# Substitutions in a 69-residue minibinder against Bacteroides SecB

A phenylalanine on a β-strand marks the middle of this site. Its aromatic ring sits among aliphatic neighbors, while lysine, arginine and aspartate lie close by, so a binder meets greasy and charged surface within a few residues. The target is the preprotein translocase subunit SecB from Bacteroides, a family of chaperones that keep exported proteins from folding too early.

Target sequence: MAKTVPVNIKISLLNLTETLYRFNYDYDYSTIKPDDLKVDFIHSFKSDQEKGEFGVEVKARYKSAHDNCVLAELGVYTNFRIDPFSAFIKMETEKGFETNLPDALEHLCEINVGALRGIFFTKLKGTPLEKYLIPLIPMNAIISPANIKKEE

The phenylalanine is Phe41, in the target strand running from Leu37 to Asp48. Around it lie Ile42 and His43, the helical residues Ala141 and Ile142, and loops carrying Glu94, Phe97, Leu133 and Pro138.

The minibinder has one helix and three strands, and its third strand pairs with the target strand.

Starting sequence: QSEIEELKEILKEVEEEAKKEGIEPVGPYKIKAFEFKDKKKKPLLLVQIFKDPDGKKFIKVIVLQFYLN

Modelled complex:
């Protein structure tokens, strides 16, 4: 049975920021069926070892599969202080960074997406997209690529 | 349009925004597929690494697409 290694890190949420929001009011939403809606996620992870800070941004876009028109878009950025930072992130010069604690990274991503989902929910009230929630994301697939089959 | 081509178009947008801030891609992008329970259509994931002008900070960008139903 696998056990977590006891690691004493402290995580603080420093900022929560809405980076952008837009909604397309000119689209004919009577043409939108549930099977034709898709959501793009753009995740950005920023590591700053000198400050001991790790940022997570997600931008989500509701799109029509009919014409790839963006119907609504929201970006949310969460910045965290992590102490000691080296227990969390190892910097690799040619590939960026890798985490020593993938469960912690998953948790930070879930905090960020949870904020996105909540904010998007309130933004979409009274719009034609009100009933559509941001889907659950398999964060382990994002964090641990070894669990993913490669395709080209 | 294939889903792969759609991901590449999104990556171009990300690269254009990054370029405005002097942030350049590092190495090639990679496209991966994964199995997601209860989905007929396999989600695709594109990964591209960028670095800031100083080379001291790294940004990992991951693009993912889902169908809601």
């Amino acid at each position: 049975m696998a056990k977590t290694v006891p690691v004493n890190i402290k995580i603080s949420l420093l900022n929560l920021t809405e980076t952008l929001y837009r909604f397309n009011y000119d689209y004919d939403y009577s043409t939108i069926k549930p099977d034709d809606l898709k959501v793009d996620f753009i995740h950005s992870f920023k590591s700053d070892q000198e400050k001991g800070e790790f940022g997570v941004e997600v931008k989500a876009r509701y799109k029509s599969a009919h014409d790839n028109c963006v119907l609504a878009e929201l970006g949310v950025y969460t910045n965290f202080r992590i102490d000691p930072f080296s227990a969390f992130i190892k910097m690799e010069t040619e590939k960026g960074f890798e985490t020593n604690l993938p469960d912690a990274l998953e948790h930070l991503c879930e905090i960020n997406v949870g904020a996105l989902r909540g904010i998007f929910f309130t933004k979409l009230k009274g719009t034609p997209l009100e009933k559509y929630l941001i889907p659950l994301i398999p964060m382990n697939a994002i964090i641990s690529p070894a669990n993913i089959k490669k395709e080209e | 349009q294939s889903e792969i081509e759609e991901l590449k178009e999104i990556l171009k947008e990300v690269e254009e925004e990054a370029k405005k801030e002097g942030i350049e891609p590092v190495g090639p992008y990679k496209i991966k597929a994964f199995e997601f329970k209860d989905k007929k259509k396999k989600p695709l994931l594109l990964v591209q690494i960028f670095k800031d002008p100083d080379g001291k900070k790294f940004i990992k960008v991951i693009v993912l697409q889902f169908y809601l139903n």

In the starting model, binder Glu6 forms salt bridges with target Lys38 and Lys63, and binder Glu13 forms one with target Arg61. Binder Ile10 and Val14 cover target Ile42. No binding experiment stands behind this account: structures and effects alike are computed by a model. Each mutant is compared with the parent sequence, meaning the best design so far.

## p.Ile59Gly + p.Gln65Leu

This double mutant is predicted to be tolerated, ranking level with the parent sequence, which is kept. Both positions are in binder strand 3. Ile59 packs against target Lys46, whereas Gly59 only grazes target Phe45. Gln65 packs on target Lys38 and hydrogen-bonds to target Asp40; Leu65 keeps the packing but cannot make the hydrogen bond. Binder Lys30, Lys32 and Val61 pick up contacts with target Ile148, Asn147 and Ser44, which may offset these losses.

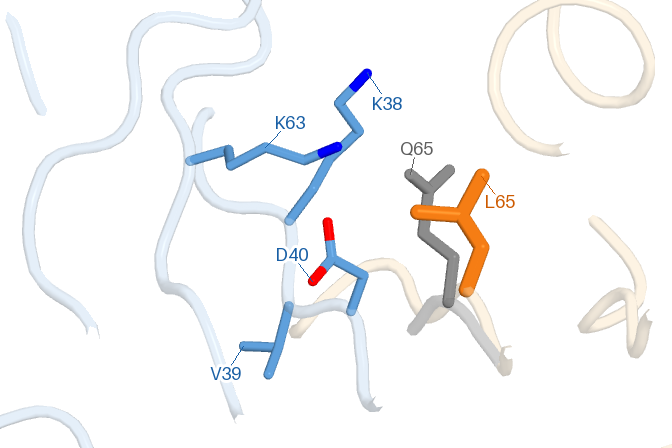
Close-up of p.Gln65Leu, with the old side chain in gray, the new one in orange, and target residues Lys38, Val39, Asp40 and Lys63 in blue. Each close-up shows one of several predicted models, with close polar atoms joined by dashes; some don't hold up in repeat predictions, and the text doesn't count them.

## p.Phe36Leu

The calculation finds no real difference here, and the parent sequence stays. Residue 36 sits in a binder loop, where Phe36 packs on target Pro138. Leu36 does the same, though binder Ile49 loses its packing on target Lys95. The likely reason for the neutral result is that a smaller hydrophobic side chain still suits a proline surface.

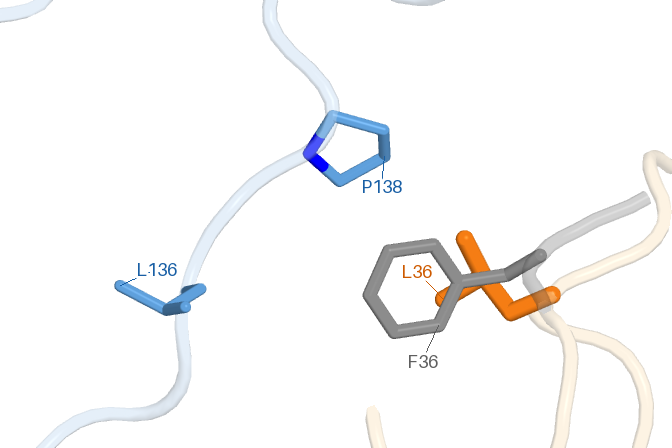
Close-up of p.Phe36Leu beside target Leu136 and Pro138.

## p.Ile31Gly + p.Lys32Phe + p.Phe34Asp

The triple mutant is disfavored by the calculation, and the parent sequence is retained. In the parent, Ile31 in strand 1 makes only marginal contact with target Glu151, Lys32 packs on target Pro145 and Ile148, and loop residue Phe34 covers target Pro138, Ala141 and Ile148. In the mutant, the model cannot place any of the three new residues reliably. Putting a charged aspartate where Phe34 met a hydrophobic surface is a plausible contributor, but the three effects cannot be separated.

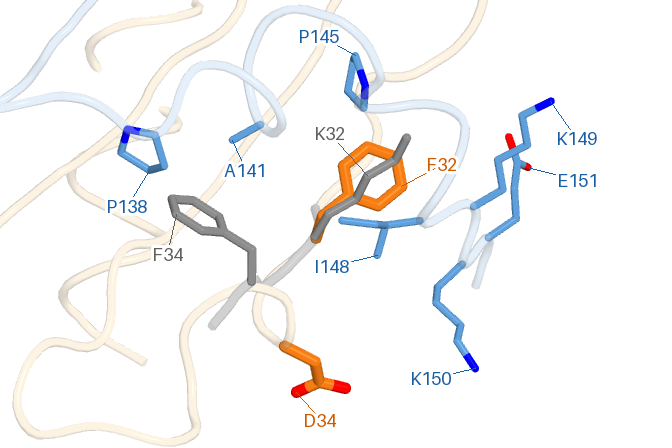
Close-up of p.Lys32Phe and p.Phe34Asp near target Pro138, Ala141, Pro145 and Ile148.

## p.Lys57Tyr

This substitution is predicted to stabilize the complex by a large margin, and the mutant becomes the parent sequence. Lys57, in strand 3, forms a salt bridge with target Asp48. Tyr57 gives that up, but packs on target Ser47 and Asp48 and hydrogen-bonds to Asp48. Binder Lys32 and Phe58 lose their packing on target Ile148 and Gly96. The gain probably reflects tyrosine's ability to offer a broad aromatic face while keeping a polar link to the aspartate.

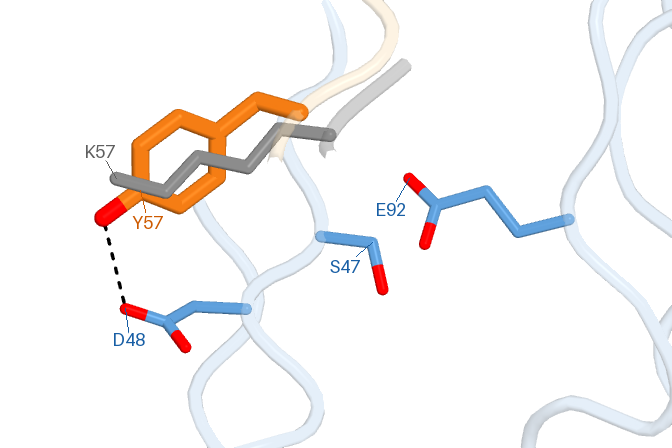
Close-up of p.Lys57Tyr with target Ser47, Asp48 and Glu92.

## p.Phe34Trp + p.Ile49Ser + p.Tyr67Gln

Together these substitutions are predicted to be damaging, so the parent sequence is unchanged. Trp34 still reaches target Ala141, but exchanges Pro138 for the more polar Asn140 and Ser144. In strand 2, Ile49 packs on target Lys95; Ser49 instead hydrogen-bonds to the backbone of target Glu94. In the C-terminal loop, Tyr67 packs on target Lys38, while Gln67 makes only slight contact with target Leu37. A salt bridge between binder Lys56 and target Glu50 also disappears, although binder Val47 gains packing on target Pro145. Less hydrophobic cover may explain the drop, with no single substitution identifiable as its source.

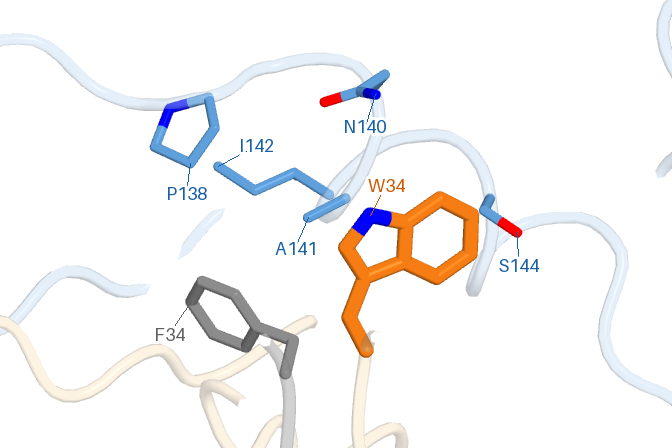
Close-up of p.Phe34Trp with target Pro138, Asn140, Ala141 and Ser144.

## p.Tyr57Lys + p.Ile59Thr + p.Ile62Phe

A severe loss is predicted for this mutant, which is set aside. It restores the starting lysine at position 57 and alters two more residues of strand 3. In the parent, Tyr57 packs on target Ser47 and Asp48 and hydrogen-bonds to Asp48. Ile59 has little contact with target Ser44 and Phe45, and Ile62 packs on target Phe45 and Ile142 while its backbone hydrogen-bonds with target His43. None of the replacements is placed reliably, so the new contacts cannot explain the result. Loss of the Tyr57 aromatic ring may contribute.

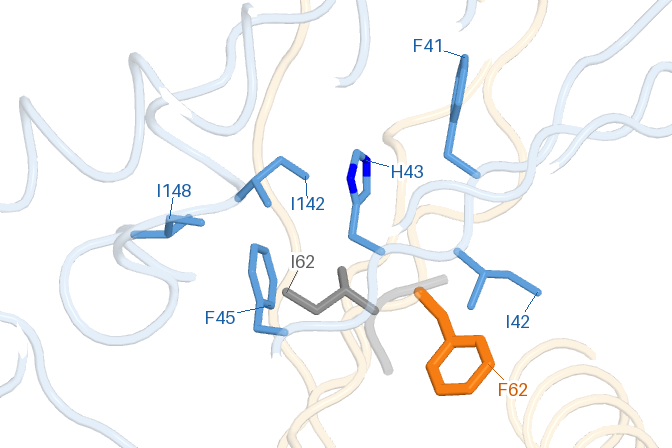
Close-up of p.Ile62Phe near target Phe41, His43, Phe45 and Ile142.

## p.Tyr29Gln + p.Lys60Asn

This pair is predicted to destabilize the complex strongly, and the parent sequence stands. Residue 29, in a loop, has no lasting contact with the target before or after. In strand 3, Lys60 packs on target Phe97 and its backbone hydrogen-bonds with target Phe45. Asn60 keeps that backbone bond but packs on Phe45 instead. Such modest changes do not account for so large a loss, nor do they show which substitution matters more.

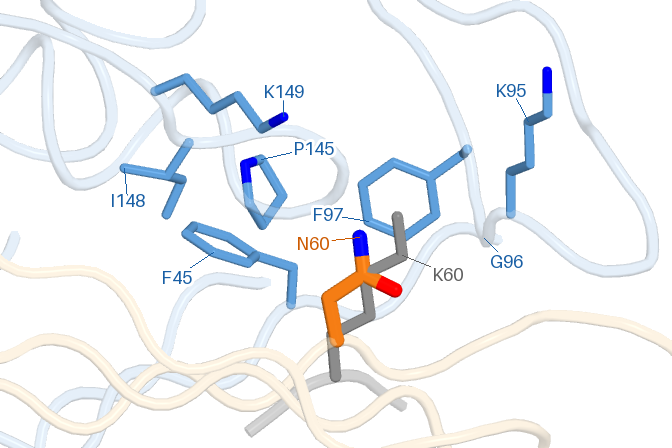
Close-up of p.Lys60Asn with target Phe45, Lys95, Gly96 and Phe97.

## p.Lys37Pro + p.Val63Tyr

The pair is predicted to be advantageous, a plain improvement, and becomes the parent sequence. Loop residue 37 has no steady target contact with either side chain. In strand 3, Val63 makes only light contact with target Phe41 and Ile42. Tyr63 packs on target Phe41, His43, Ile137 and Ile142 and hydrogen-bonds to His43, while its backbone hydrogen-bonds with Phe41. Other contacts are lost, including binder Val14 with target Ile42 and the backbone bond between binder Phe66 and target Val39. A larger aromatic side chain with a polar end seems to fit this mixed surface, though proline's share of the gain is unknown.

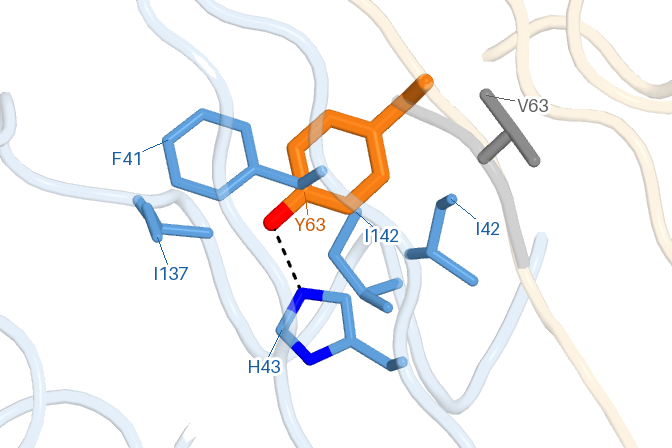
Close-up of p.Val63Tyr with target Phe41, His43, Ile137 and Ile142.

## p.Val61Thr + p.Tyr63Phe

This mutant is disfavored by the calculation and is not carried forward. Thr61, in strand 3, keeps the backbone hydrogen bond with target His43 but loses Val61's packing on target Ile142. Phe63 still covers target Phe41, Ile137 and Ile142 and adds Pro138, yet loses both the packing and the hydrogen bond that Tyr63 has with His43. Both changes remove something useful, a hydrophobic contact in one case and a polar one in the other, and either could underlie the decline.

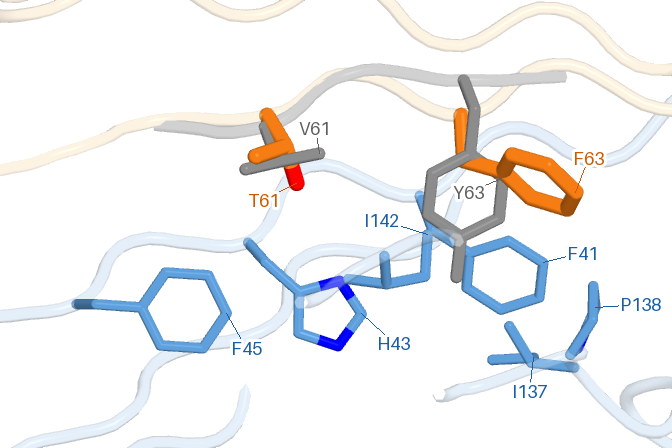
Close-up of p.Tyr63Phe and p.Val61Thr with target Phe41, His43, Ile137 and Ile142.

## p.Ile62Met + p.Tyr63Gln + p.Tyr67Trp

The combination is predicted to be damaging, leaving the parent sequence in place. Met62 packs on target Ile42 just as Ile62 does. Gln63 retains the backbone bond and packing with target Phe41, but loses His43, Ile137 and Ile142. Trp67 spreads across more of the target, from Leu37 to Pro135, and keeps its side-chain hydrogen bond to the backbone of Leu133, but the backbone bond with Leu37 is gone. The smaller, non-aromatic Gln63 may cost more than the larger Trp67 returns, although the substitutions were not tested apart.

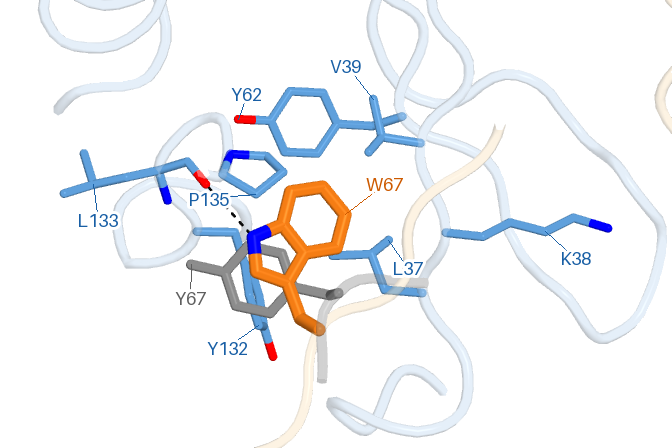
Close-up of p.Tyr67Trp with target Leu37, Tyr62, Tyr132, Leu133 and Pro135.

## p.Tyr57Lys + p.Tyr63Val

Restoring both starting residues is predicted to be highly damaging, and the parent sequence is kept. Tyr57 now packs on target Thr93 and Glu94, whereas Lys57 merely skims target Ser47 and Asp48. Val63 packs on target Ile42 but loses Tyr63's contacts with Phe41, His43, Ile137 and Ile142. The binder also shifts on the target, and its Asp52 loses a salt bridge with target Lys46. Losing two aromatic side chains is a reasonable explanation, without apportioning the blame.

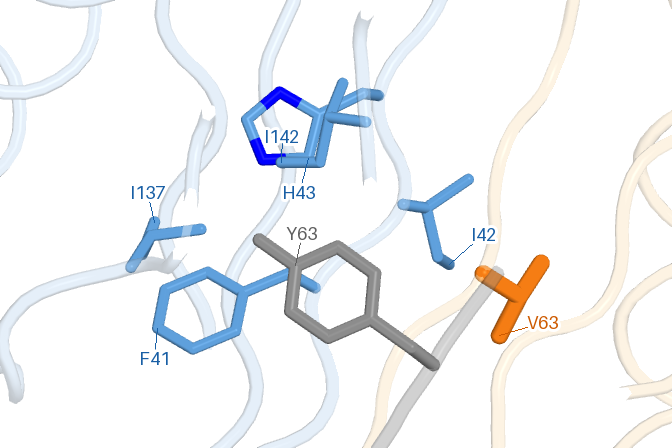
Close-up of p.Tyr63Val with target Phe41, Ile42, His43 and Ile142.

## p.Tyr57Ile + p.Ile59Tyr + p.Tyr63Ala

The calculation strongly disfavors this mutant, so the parent sequence remains. Ile57 packs on target Lys46 and Asp48 rather than Thr93 and Glu94. Tyr59 packs on target Lys46, but loses Ile59's packing on Gly96 and Phe97 and its backbone hydrogen bond with Phe45. Ala63 is left with faint contact to target Phe41 and Ile42. Alanine is probably too small to replace the tyrosine, but the other two changes may be equally costly.

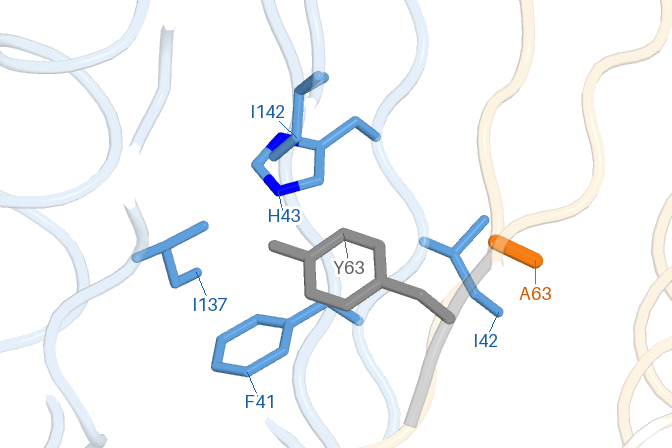
Close-up of p.Tyr63Ala with target Phe41, His43, Ile137 and Ile142.

## p.Lys60Ile

This substitution is predicted to be tolerated, with no meaningful change, and the parent sequence is kept. Lys60 packs on target Ser44 and hydrogen-bonds to it; Ile60 keeps only the packing. Binder Tyr67 gains packing on target Leu133, while binder Lys56 loses its salt bridge with target Asp48. The retained packing may be enough here, making the lysine's polar contact dispensable.

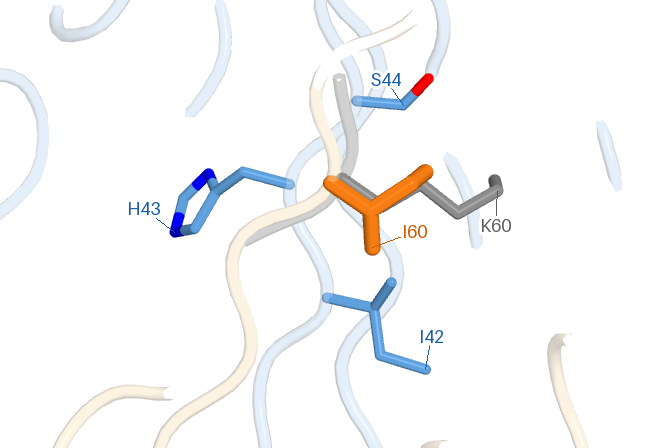
Close-up of p.Lys60Ile with target Ile42, His43 and Ser44.

## p.Tyr57Lys

On its own, this substitution is predicted to destabilize the complex severely, and it is rejected. Tyr57's packing on target Thr93 and Glu94 gives way to a weak touch on Ser47 and Asp48. The binder shifts, and its Ile10, Leu45 and Ile49 lose packing on target Asp40, Ile142 and Glu94. A new salt bridge between binder Lys56 and target Glu50 does not compensate. With nothing else altered, the loss belongs to position 57, where lysine lacks the aromatic surface of tyrosine.

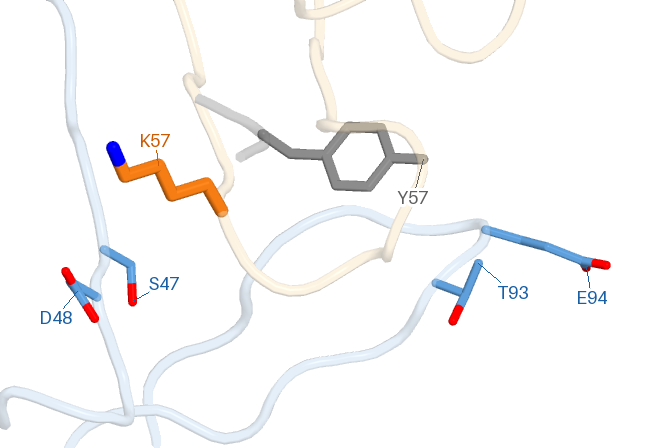
Close-up of p.Tyr57Lys with target Ser47, Asp48, Thr93 and Glu94.

## p.Ile4Arg + p.Ala33Ile + p.Phe34Arg

This triple mutant is predicted to be severely damaging, and the parent sequence is retained. Residue 4 in the helix and residue 33 in strand 1 have no steady target contact before or after. Phe34 packs on target Ala141 and Pro145; Arg34 instead hydrogen-bonds to target Ser144. The binder shifts, again losing the packing of Ile10, Leu45 and Ile49. A charged side chain is a poor substitute for phenylalanine on this hydrophobic patch, which may explain part of the effect.

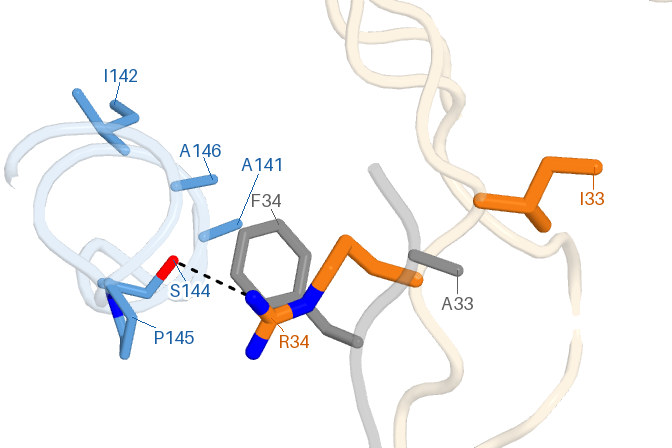
Close-up of p.Phe34Arg and p.Ala33Ile near target Ala141, Ser144 and Pro145.

## p.Asp38Asn + p.Phe58Val + p.Gln65Leu

The combination is predicted to stabilize the complex by a large margin and becomes the parent sequence. Loop residue 38 has no steady target contact in either form. In strand 3, Val58 packs on target Lys46 as Phe58 does, and Leu65 keeps both the packing on target Phe41 and the backbone hydrogen bond with Val39. Elsewhere, binder Val14, Phe36 and Ile59 gain packing on target Ile42, Ile137 and Phe45. These gains are modest beside the predicted improvement, and the contacts do not reveal which substitution drives it.

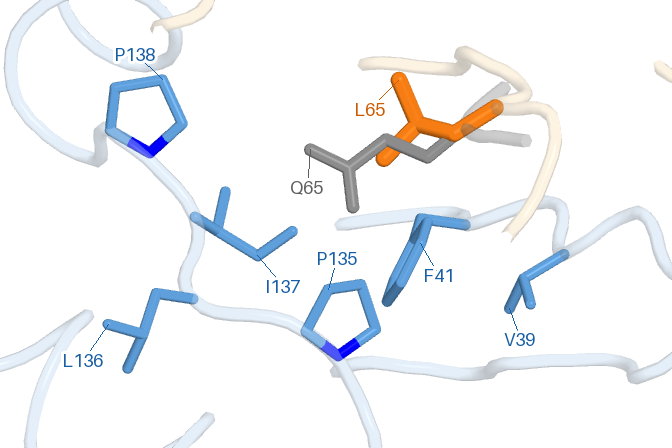
Close-up of p.Gln65Leu with target Val39, Phe41, Pro135 and Ile137.

## The best design

The best-ranked design carries p.Lys37Pro, p.Asp38Asn, p.Lys57Tyr, p.Phe58Val, p.Val63Tyr and p.Gln65Leu, and is predicted to be far better than the starting sequence.

Final sequence: QSEIEELKEILKEVEEEAKKEGIEPVGPYKIKAFEFPNKKKKPLLLVQIFKDPDGKYVIKVIYLLFYLN

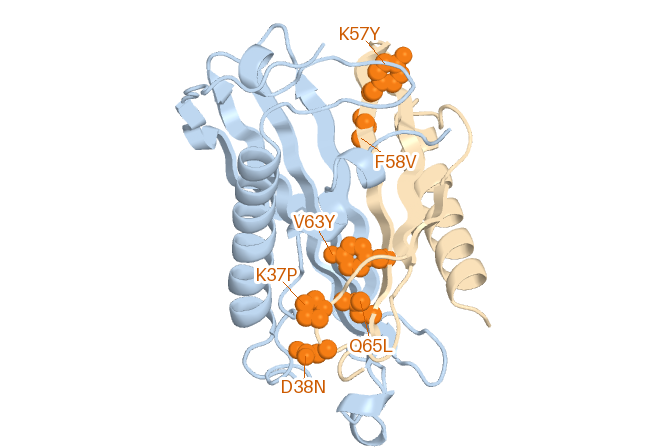
The whole complex, with the target in pale blue, the binder in pale orange, and the side chains that differ from the start as orange spheres.

## What this target wants from a binder

The predictions favor a third strand that pairs with the target strand around Phe41 and carries two tyrosines. Position 57 is the clearest case: tyrosine gains over lysine, and reverting it alone is costly. Isoleucine there appears only in a losing combination. At position 63, tyrosine matches target Phe41, His43, Ile137 and Ile142 with both aromatic surface and a polar group. Phenylalanine, glutamine, valine and alanine all occur in disfavored mutants, but always alongside other changes, so this preference is likely rather than proven.

Position 34 appears to want phenylalanine against the patch around target Ala141. Tryptophan, aspartate and arginine each feature in losing combinations, making charge there a sensible thing to avoid. Position 36 is more forgiving, accepting leucine as well as phenylalanine over Pro138. Position 60 accepts lysine or isoleucine, while asparagine is seen only in a losing pair. Leucine at 65 is compatible with both a neutral and a strongly favored combination, but its own effect is unresolved.

The helix supplies Glu6 and Glu13 to target Lys38, Lys63 and Arg61, with Ile10 and Val14 over Ile42. Acidic groups facing basic ones and aliphatic groups facing isoleucine make chemical sense, though none of these four residues was varied. Overall, the predictions favor keeping aromatic and hydrophobic cover along the target strand, and they caution against assuming that a salt bridge, as at Lys57, is worth more than a well-packed tyrosine.